# Reshaping a nanobody against a Gualtarvirus DUF2693 protein

A tryptophan sits on a strand of this target, a DUF2693 domain-containing protein from Gualtarvirus, with lysines and arginines nearby. The binder is a 124-residue nanobody, numbered sequentially rather than by an antibody scheme. All structures and outcomes here are computed, and none has been measured.

Target: MELTDTQYIHIRELLRATLKSDTCKVVFIKADGTERIIRCTLDFDIIPEEHYPQTNQEQIIESNDKLKRTAIRVFDVDSLGWRSFKPETVVSINGIKTKDLGIF

Starting nanobody: EVQLVESGGGLVRAGGSLRLSCAASLRTFSIIIDEMGWFRQDPGKEREFVAAIDMDTGSTSYPDSVKGRFTISKDNARNAVYLQMNNLKPEDTAVYYCAVSLYDLRDIRDVDYWGQGTQVTVSS

A model of the two together, with the target as the first chain:
């Protein structure tokens, strides 16, 4: 089911806010239909300084046009590097299923 | 940032083989390359997906037009991928671009980094 623009913006903002406050367990679906589970964060108090974005890190900067539906870039704390996922493919965050967030 | 260097293109007769290589060099940013792969482009047309490999699991993906003839493989130590192209046909003539995604290559909008391209020409 395709998300409306309002639903998309809402879930994107909720995911980013949650990720900025802690390490989260995110489950999402890749394009091949398989589940991927990552432990990740956007909290720079958790991210080691050697992995901070450099001055030319435009890929991490949140777009002013959120309707472009770009992937969220997050720091994977187990692999110690940056990964991406699309908000609309997320099944759950911290065990809370996105369908249970009252957005749909 | 990621810089991609392709090699291995050239001229080959129909029925022949070529092996393309692409190496990614990571500069100052710790990113995890999720998929690497190849697109190709005829003059005046849009880029067409050719092959992808998940750099973690090794899972591969191909469109029907090349399935069975092309094989993608990886070398994680070098952040590199290789495209073995067998039984080449004149319609495989194109510029081949290495592509990298931090997510998934099946949607061209998800490609994060592109190479400069290498020409493959298949003559009758």
């Amino acid at each position: 089911m395709e998300l409306t623009d309002t639903q998309y913006i809402h879930i994107r903002e909720l995911l980013r806010a949650t990720l900025k406050s802690d390490t989260c367990k995110v489950v999402f679906i890749k394009a091949d239909g398989t589940e991927r589970i990552i432990r990740c964060t956007l909290d720079f108090d958790i991210i080691p300084e050697e992995h901070y974005p450099q001055t030319n890190q435009e890929q991490i900067i949140e777009s002013n046009d959120k309707l472009k539906r770009t992937a969220i870039r997050v720091f994977d704390v187990d692999s110690l590097g940056w990964r991406s996922f699309k908000p609309e493919t997320v099944v759950s965050i911290n065990g809370i299923k996105t369908k249970d967030l009252g957005i749909f | 940032e990621v810089q991609l260097v392709e090699s291995g293109g050239g001229l080959v007769r129909a029925g022949g083989s070529l092996r393309l290589s692409c190496a990614a060099s990571l500069r100052t940013f710790s990113i995890i390359i999720d998929e690497m792969g190849w697109f190709r482009q005829d003059p005046g047309k849009e880029r067409e997906f050719v092959a992808a490999i998940d750099m973690d699991t090794g899972s591969t993906s191909y469109p029907d037009s090349v399935k069975g003839r092309f094989t993608i493989s990886k070398d994680n130590a070098r952040n590199a991928v290789y495209l073995q192209m067998n039984n080449l046909k004149p319609e495989d003539t194109a510029v081949y671009y290495c592509a990298v995604s931090l997510y998934d290559l099946r949607d061209i909008r998800d490609v994060d980094y592109w190479g400069q391209g290498t020409q493959v020409t298949v003559s009758s």

Initially, the nanobody's CDR1 loop makes backbone hydrogen bonds with the target's Trp82, while acidic residues in each CDR pair with basic target side chains.

## D54L, L102I and D104S

Is this mutant predicted to bind more strongly or more weakly than the starting design? More weakly. It has no reliable modelled position, so its contacts are unknown. It removes CDR2's Asp54, which forms salt bridges with the target's Lys30 and Arg36, but either CDR3 substitution could also be responsible.

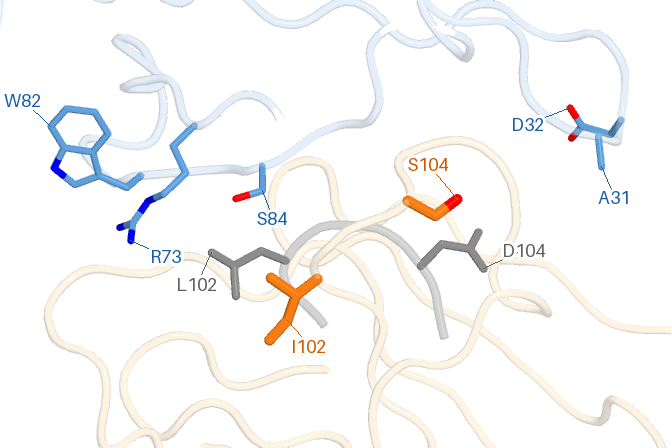
L102I and D104S near the target's Ala31, Arg73 and Ser84, with old side chains gray, new ones orange and target residues blue. Only one of the repeated predictions is pictured each time, with dashes for its possible hydrogen bonds; the text goes by what most predictions agree on, which may be fewer bonds.

## T28P and T57S

Should the mutant with T28P and T57S be prioritized? Yes, predicted binding rises greatly, and both substitutions carry forward. Pro28 in CDR1 grazes the target's Glu50 instead of Gln54, and Ser57 in CDR2 brushes its Asp32. Such faint contacts do not explain the gain, though proline may stiffen the loop.

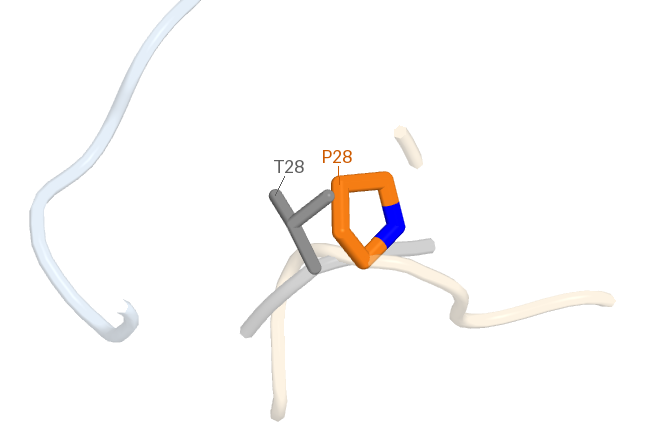
T28P, with the old binder laid onto the new pose.

## D34H

Would D34H outcompete the best design so far? No, it is predicted to lose badly. Asp34 in CDR1 pairs with the target's Lys30 and Arg36, whereas histidine merely rests against Lys30. A bulky, mostly neutral ring probably suits this positive patch poorly.

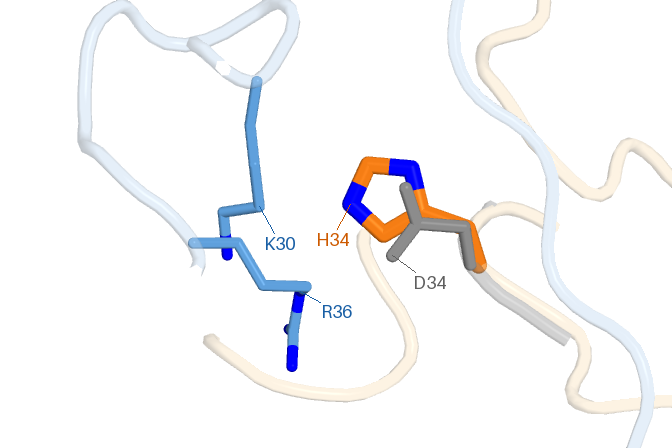
D34H with the target's Lys30 and Arg36.

## S57T and Y103W

Do S57T and Y103W strengthen or weaken predicted binding? They weaken it greatly. In CDR3, Trp103 reaches the target's Lys30 and Thr89, but loses tyrosine's contact with Ser84 and hydrogen bond to the Ile29 backbone. The larger ring may fit awkwardly, although restoring the binder's Thr57 could also matter.

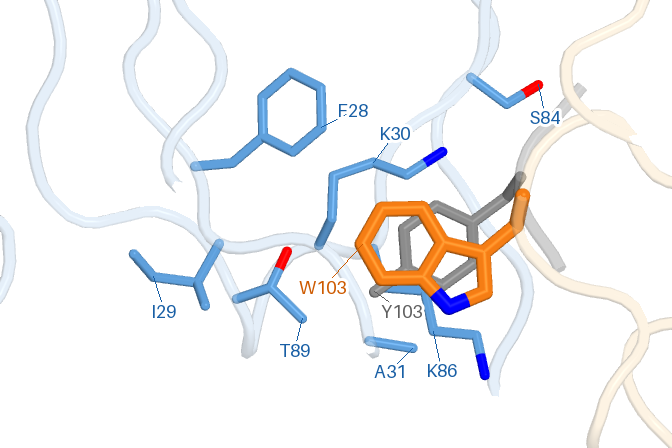
Y103W among the target's Phe28, Ile29, Lys30, Ser84 and Lys86.

## D104R and D112A

Does the mutant with D104R and D112A deserve priority? No, predicted binding falls steeply, and its placement is uncertain. These CDR3 aspartates contact the target's Ala31 and Arg73, respectively. Together the substitutions make the loop more positive, probably a poor match for a basic surface.

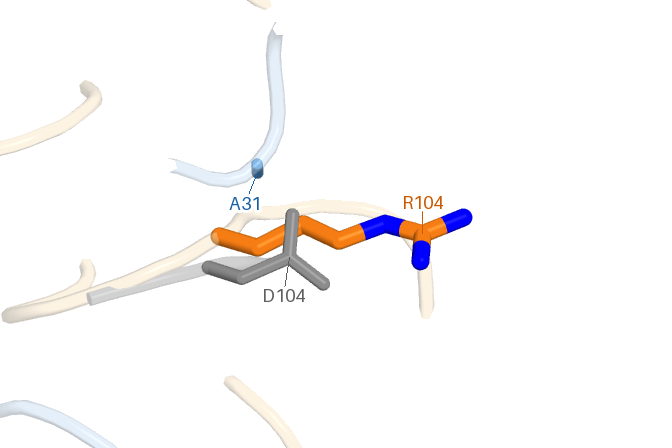
D104R beside the target's Ala31.

## S30L and Y103D

Would this mutant beat the best design so far? No, it would be expected to lose. The binder's Asp103 gains salt bridges to the target's Lys30 and Lys86 but gives up tyrosine's contacts with Phe28 and Phe85. In CDR1, Leu30 cannot make serine's hydrogen bond to the target's His51. New charge pairs alone do not guarantee improvement.

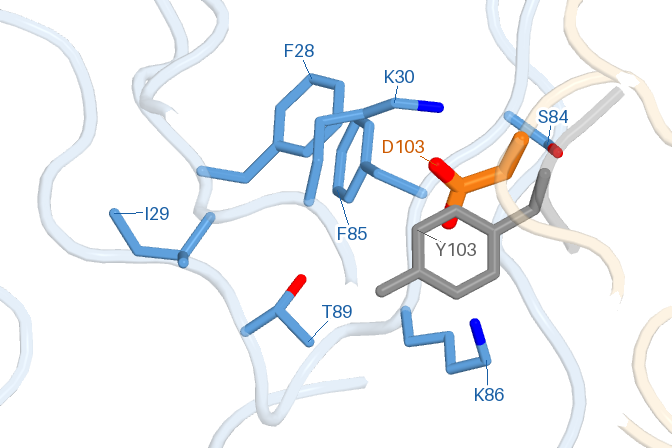
Y103D near the target's Phe28, Lys30, Phe85 and Lys86.

## Y103T

Is Y103T a stronger or weaker binder in the prediction? Stronger, and it joins the best design so far. Threonine stays against the target's Ser84 and Phe85 while shedding tyrosine's other contacts. Since tryptophan and aspartate appear in losing mutants, a compact, uncharged side chain may fit best here.

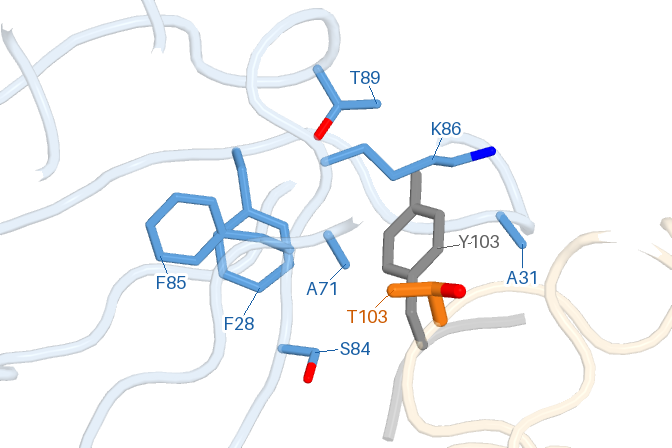
Y103T beside the target's Phe28, Ser84, Phe85 and Lys86.

## I32F

Is I32F worth prioritizing? No, predicted binding drops sharply. Like isoleucine, this CDR1 phenylalanine lies against the target's Gly81 and Arg83 and bonds backbone to backbone with Trp82. It also reaches Ser79, but the binder's Asp112 loses the target's Arg73. The ring may disturb how the loops sit.

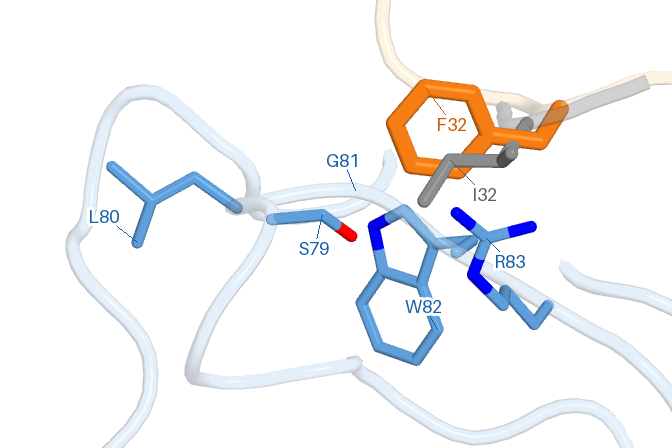
I32F along the target's Ser79, Gly81, Trp82 and Arg83.

## D56Y and Y113I

Could this mutant outcompete the best design so far? Probably not, as it is predicted to be far weaker. In CDR2, Tyr56 touches the target's Arg36 without aspartate's salt bridge. In CDR3, Ile113 loses tyrosine's contact with the target's Gln57 and hydrogen bond to Arg73. Either loss could matter.

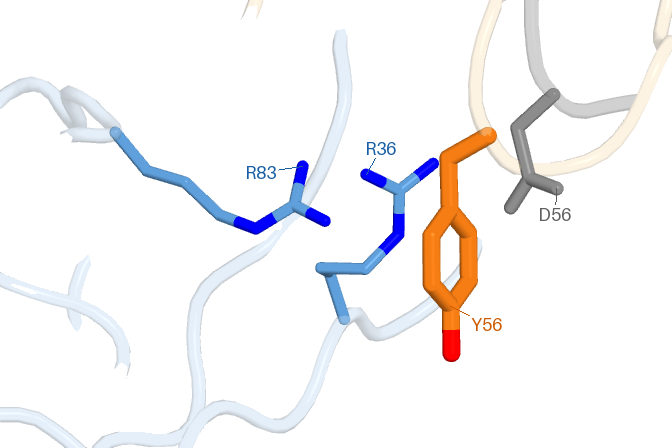
D56Y with the target's Arg36 and Arg83.

## F29R and S59N

Do F29R and S59N make a stronger or weaker predicted binder? Neither, it is about on par, and they are not kept. The nanobody shifts, and Arg29 in CDR1 loses phenylalanine's contacts with the target's Glu58 and Trp82. CDR2's Asn59 gains a hydrogen bond to the target's Asp32, so gains and losses may cancel.

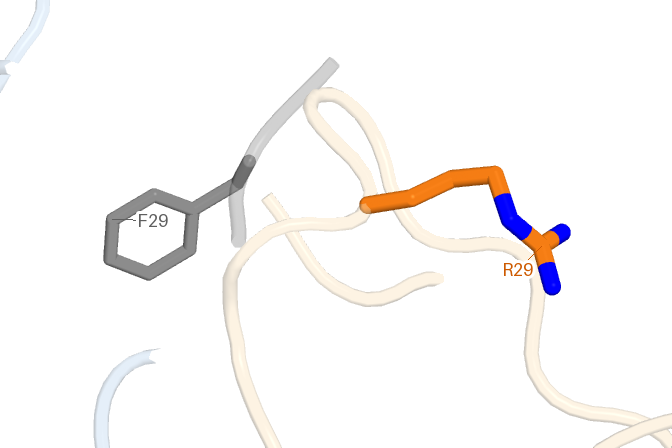
F29R, with the old binder laid onto the new pose.

## S30I and L102N

Should the mutant with S30I and L102N be made first? No, predicted binding falls a long way. The binder's Asn102 adds hydrogen bonds to the target's Ser84, but its Ile30 loses serine's hold on His51. Burying a polar amide may also be costly, and the effects cannot be separated.

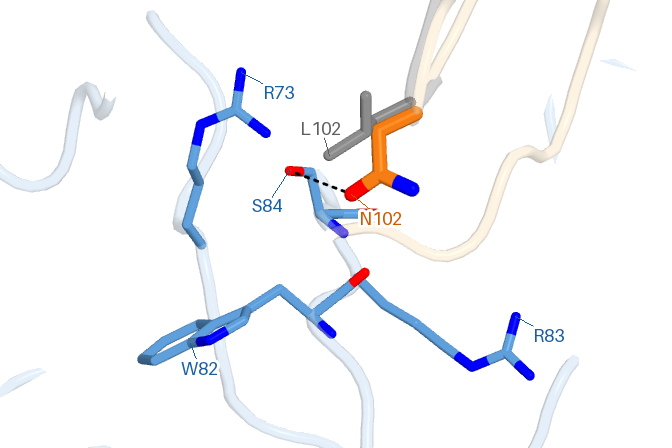
L102N near the target's Trp82, Arg83 and Ser84.

## I32Y

Would I32Y win against the best design so far? No, it is expected to lose heavily, and it cannot be placed reliably. As with phenylalanine, an aromatic ring seems unsuited to isoleucine's spot over the target's Gly81 and Arg83.

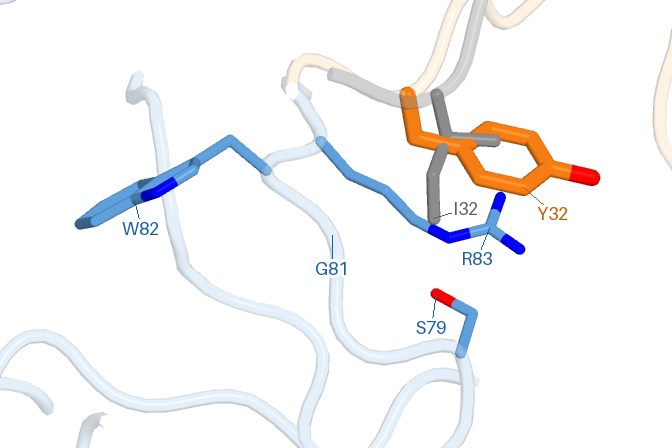
I32Y beside the target's Gly81, Trp82 and Arg83.

## S30T and Y113R

Is this mutant's predicted binding stronger or weaker? Much weaker. The binder's Thr30 still touches the target's His51 but, despite its hydroxyl, loses the hydrogen bond. Its Arg113 abandons the target's Gln57 and Arg73, and may be repelled by the latter.

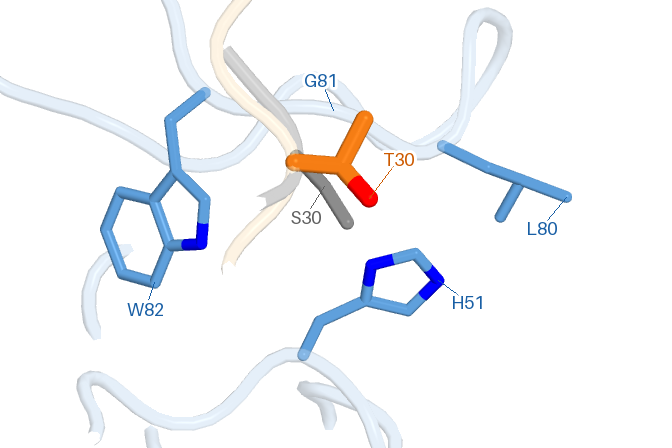
S30T with the target's His51 and Trp82.

## D56E and Y113L

Does the mutant with D56E and Y113L merit priority? No, predicted binding falls. The binder's Glu56 keeps the salt bridge to the target's Arg36 and adds Lys30, while its Leu113 makes no lasting contact. With the charge preserved, losing tyrosine's hydrogen bond to the target's Arg73 is a plausible cause.

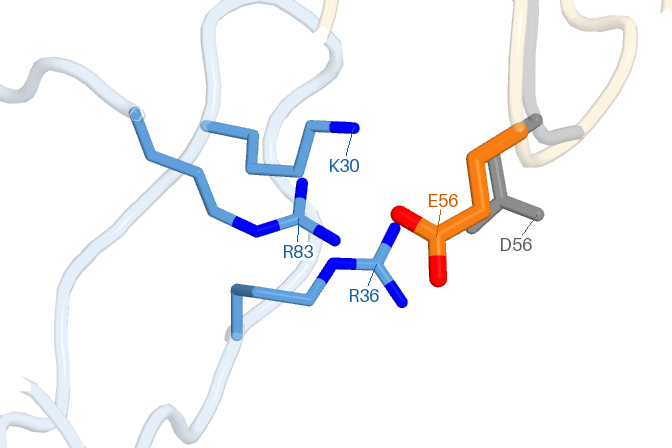
D56E among the target's Lys30, Arg36 and Arg83.

## F29W, I31L and D34G

Would this CDR1 mutant outcompete the best design so far? Plausibly yes, it is predicted to be stronger, and all three substitutions carry forward. Trp29 meets the target's Pro53 rather than Glu58 and Trp82. Leu31 lies against the target's Arg73, where isoleucine only grazed Trp82.

Gly34 forfeits aspartate's salt bridges, but the binder's Asp54 and Asp56 pick up the target's Arg36 and Arg83, respectively. Histidine's earlier trouble at position 34 may therefore involve bulk as well as charge. No single substitution can take the credit.

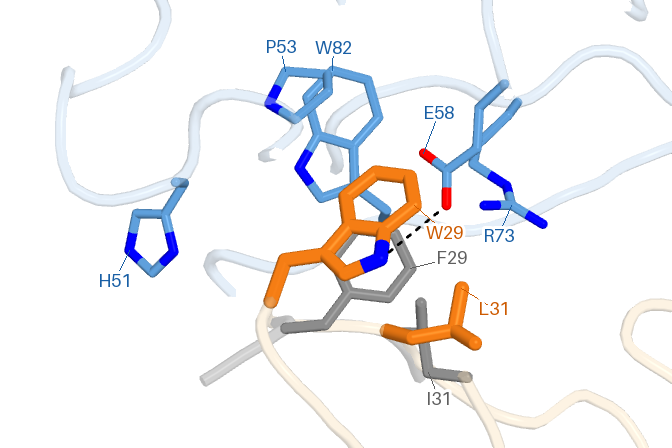
F29W and I31L near the target's Pro53, Glu58, Arg73 and Trp82.

## L31S and D54E

Do L31S and D54E raise or lower predicted binding? They lower it greatly, leaving no trustworthy placement. The binder's Ser31 lacks leucine's nonpolar surface for the target's Arg73. Its Glu54 keeps the charge but may be too long to pair with the target's Lys30 and Arg36.

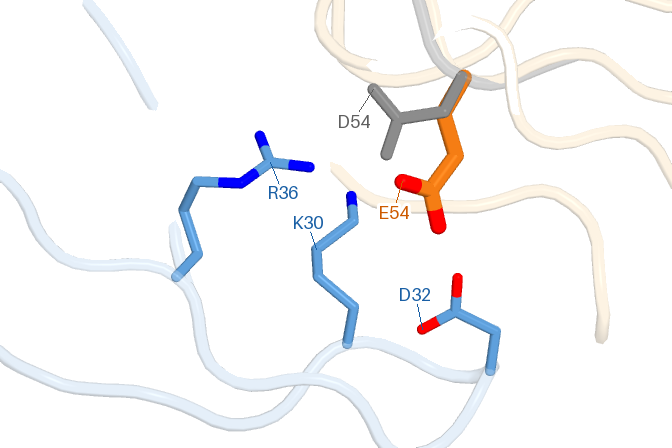
D54E near the target's Lys30, Asp32 and Arg36, with the mutant laid onto the earlier design's pose.

## D104Q

Should D104Q be prioritized? No, predicted binding declines sharply. Glutamine keeps the contact and hydrogen bond with the target's Ala31 but loses the salt bridge that the binder's Asp104 now makes to Lys30. Negative charge probably matters here, consistent with the losing serine and arginine mutants.

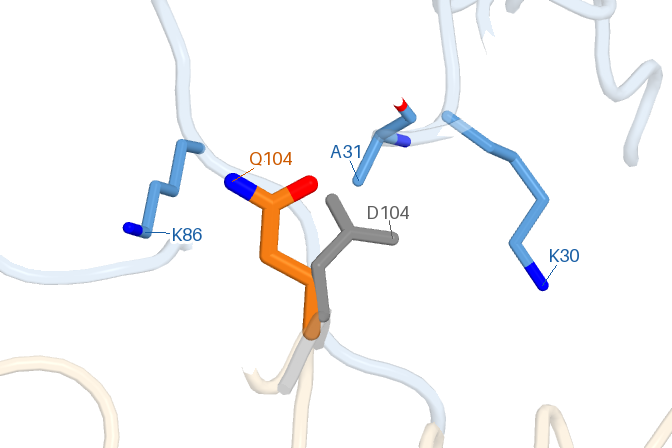
D104Q with the target's Lys30, Ala31 and Lys86.

## L31F and D110T

Would this mutant displace the best design so far? No, it is expected to lose by a wide margin, and its position is unresolved. The binder's Phe31 may crowd the target's Arg73, while Thr110 in CDR3 cannot make aspartate's salt bridge to the target's Lys86.

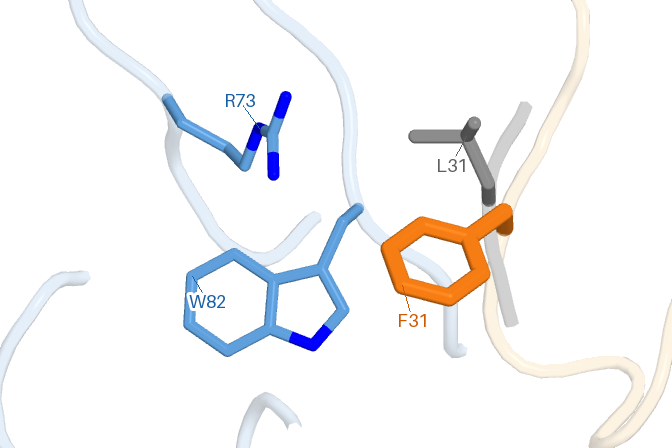
L31F beside the target's Arg73 and Trp82.

## What this target wants

The best design overall carries T28P, F29W, I31L, D34G, T57S and Y103T. It has a confidently modelled interface and is predicted to bind far better than the start.

Final nanobody: EVQLVESGGGLVRAGGSLRLSCAASLRPWSLIIGEMGWFRQDPGKEREFVAAIDMDSGSTSYPDSVKGRFTISKDNARNAVYLQMNNLKPEDTAVYYCAVSLTDLRDIRDVDYWGQGTQVTVSS

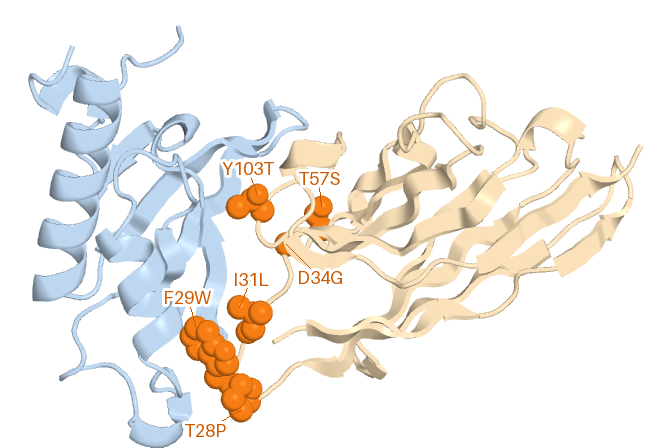
The final complex, with the target pale blue, the binder pale orange and side chains that differ from the start as orange spheres.

The predictions favor a CDR1 that bonds backbone to backbone with the target's Trp82. Within that loop they favor Ser30 for hydrogen bonding to the target's His51, Leu31 against Arg73, and an aliphatic Ile32 over Gly81 and Arg83. In CDR3, they favor a compact, uncharged Thr103 against the target's Ser84 and Phe85.

They also favor well-placed acids: the binder's Glu35, Asp54 and Asp104 at the target's Lys30, Asp54 and Asp56 at Arg36, and Asp110 at Lys86. The clearest substitutions to avoid are aromatic rings at binder position 32, histidine at 34 and loss of charge at 104. Keeping the binder's Ser30, Asp54 and Tyr113 also looks prudent, although each is only ever changed alongside other residues.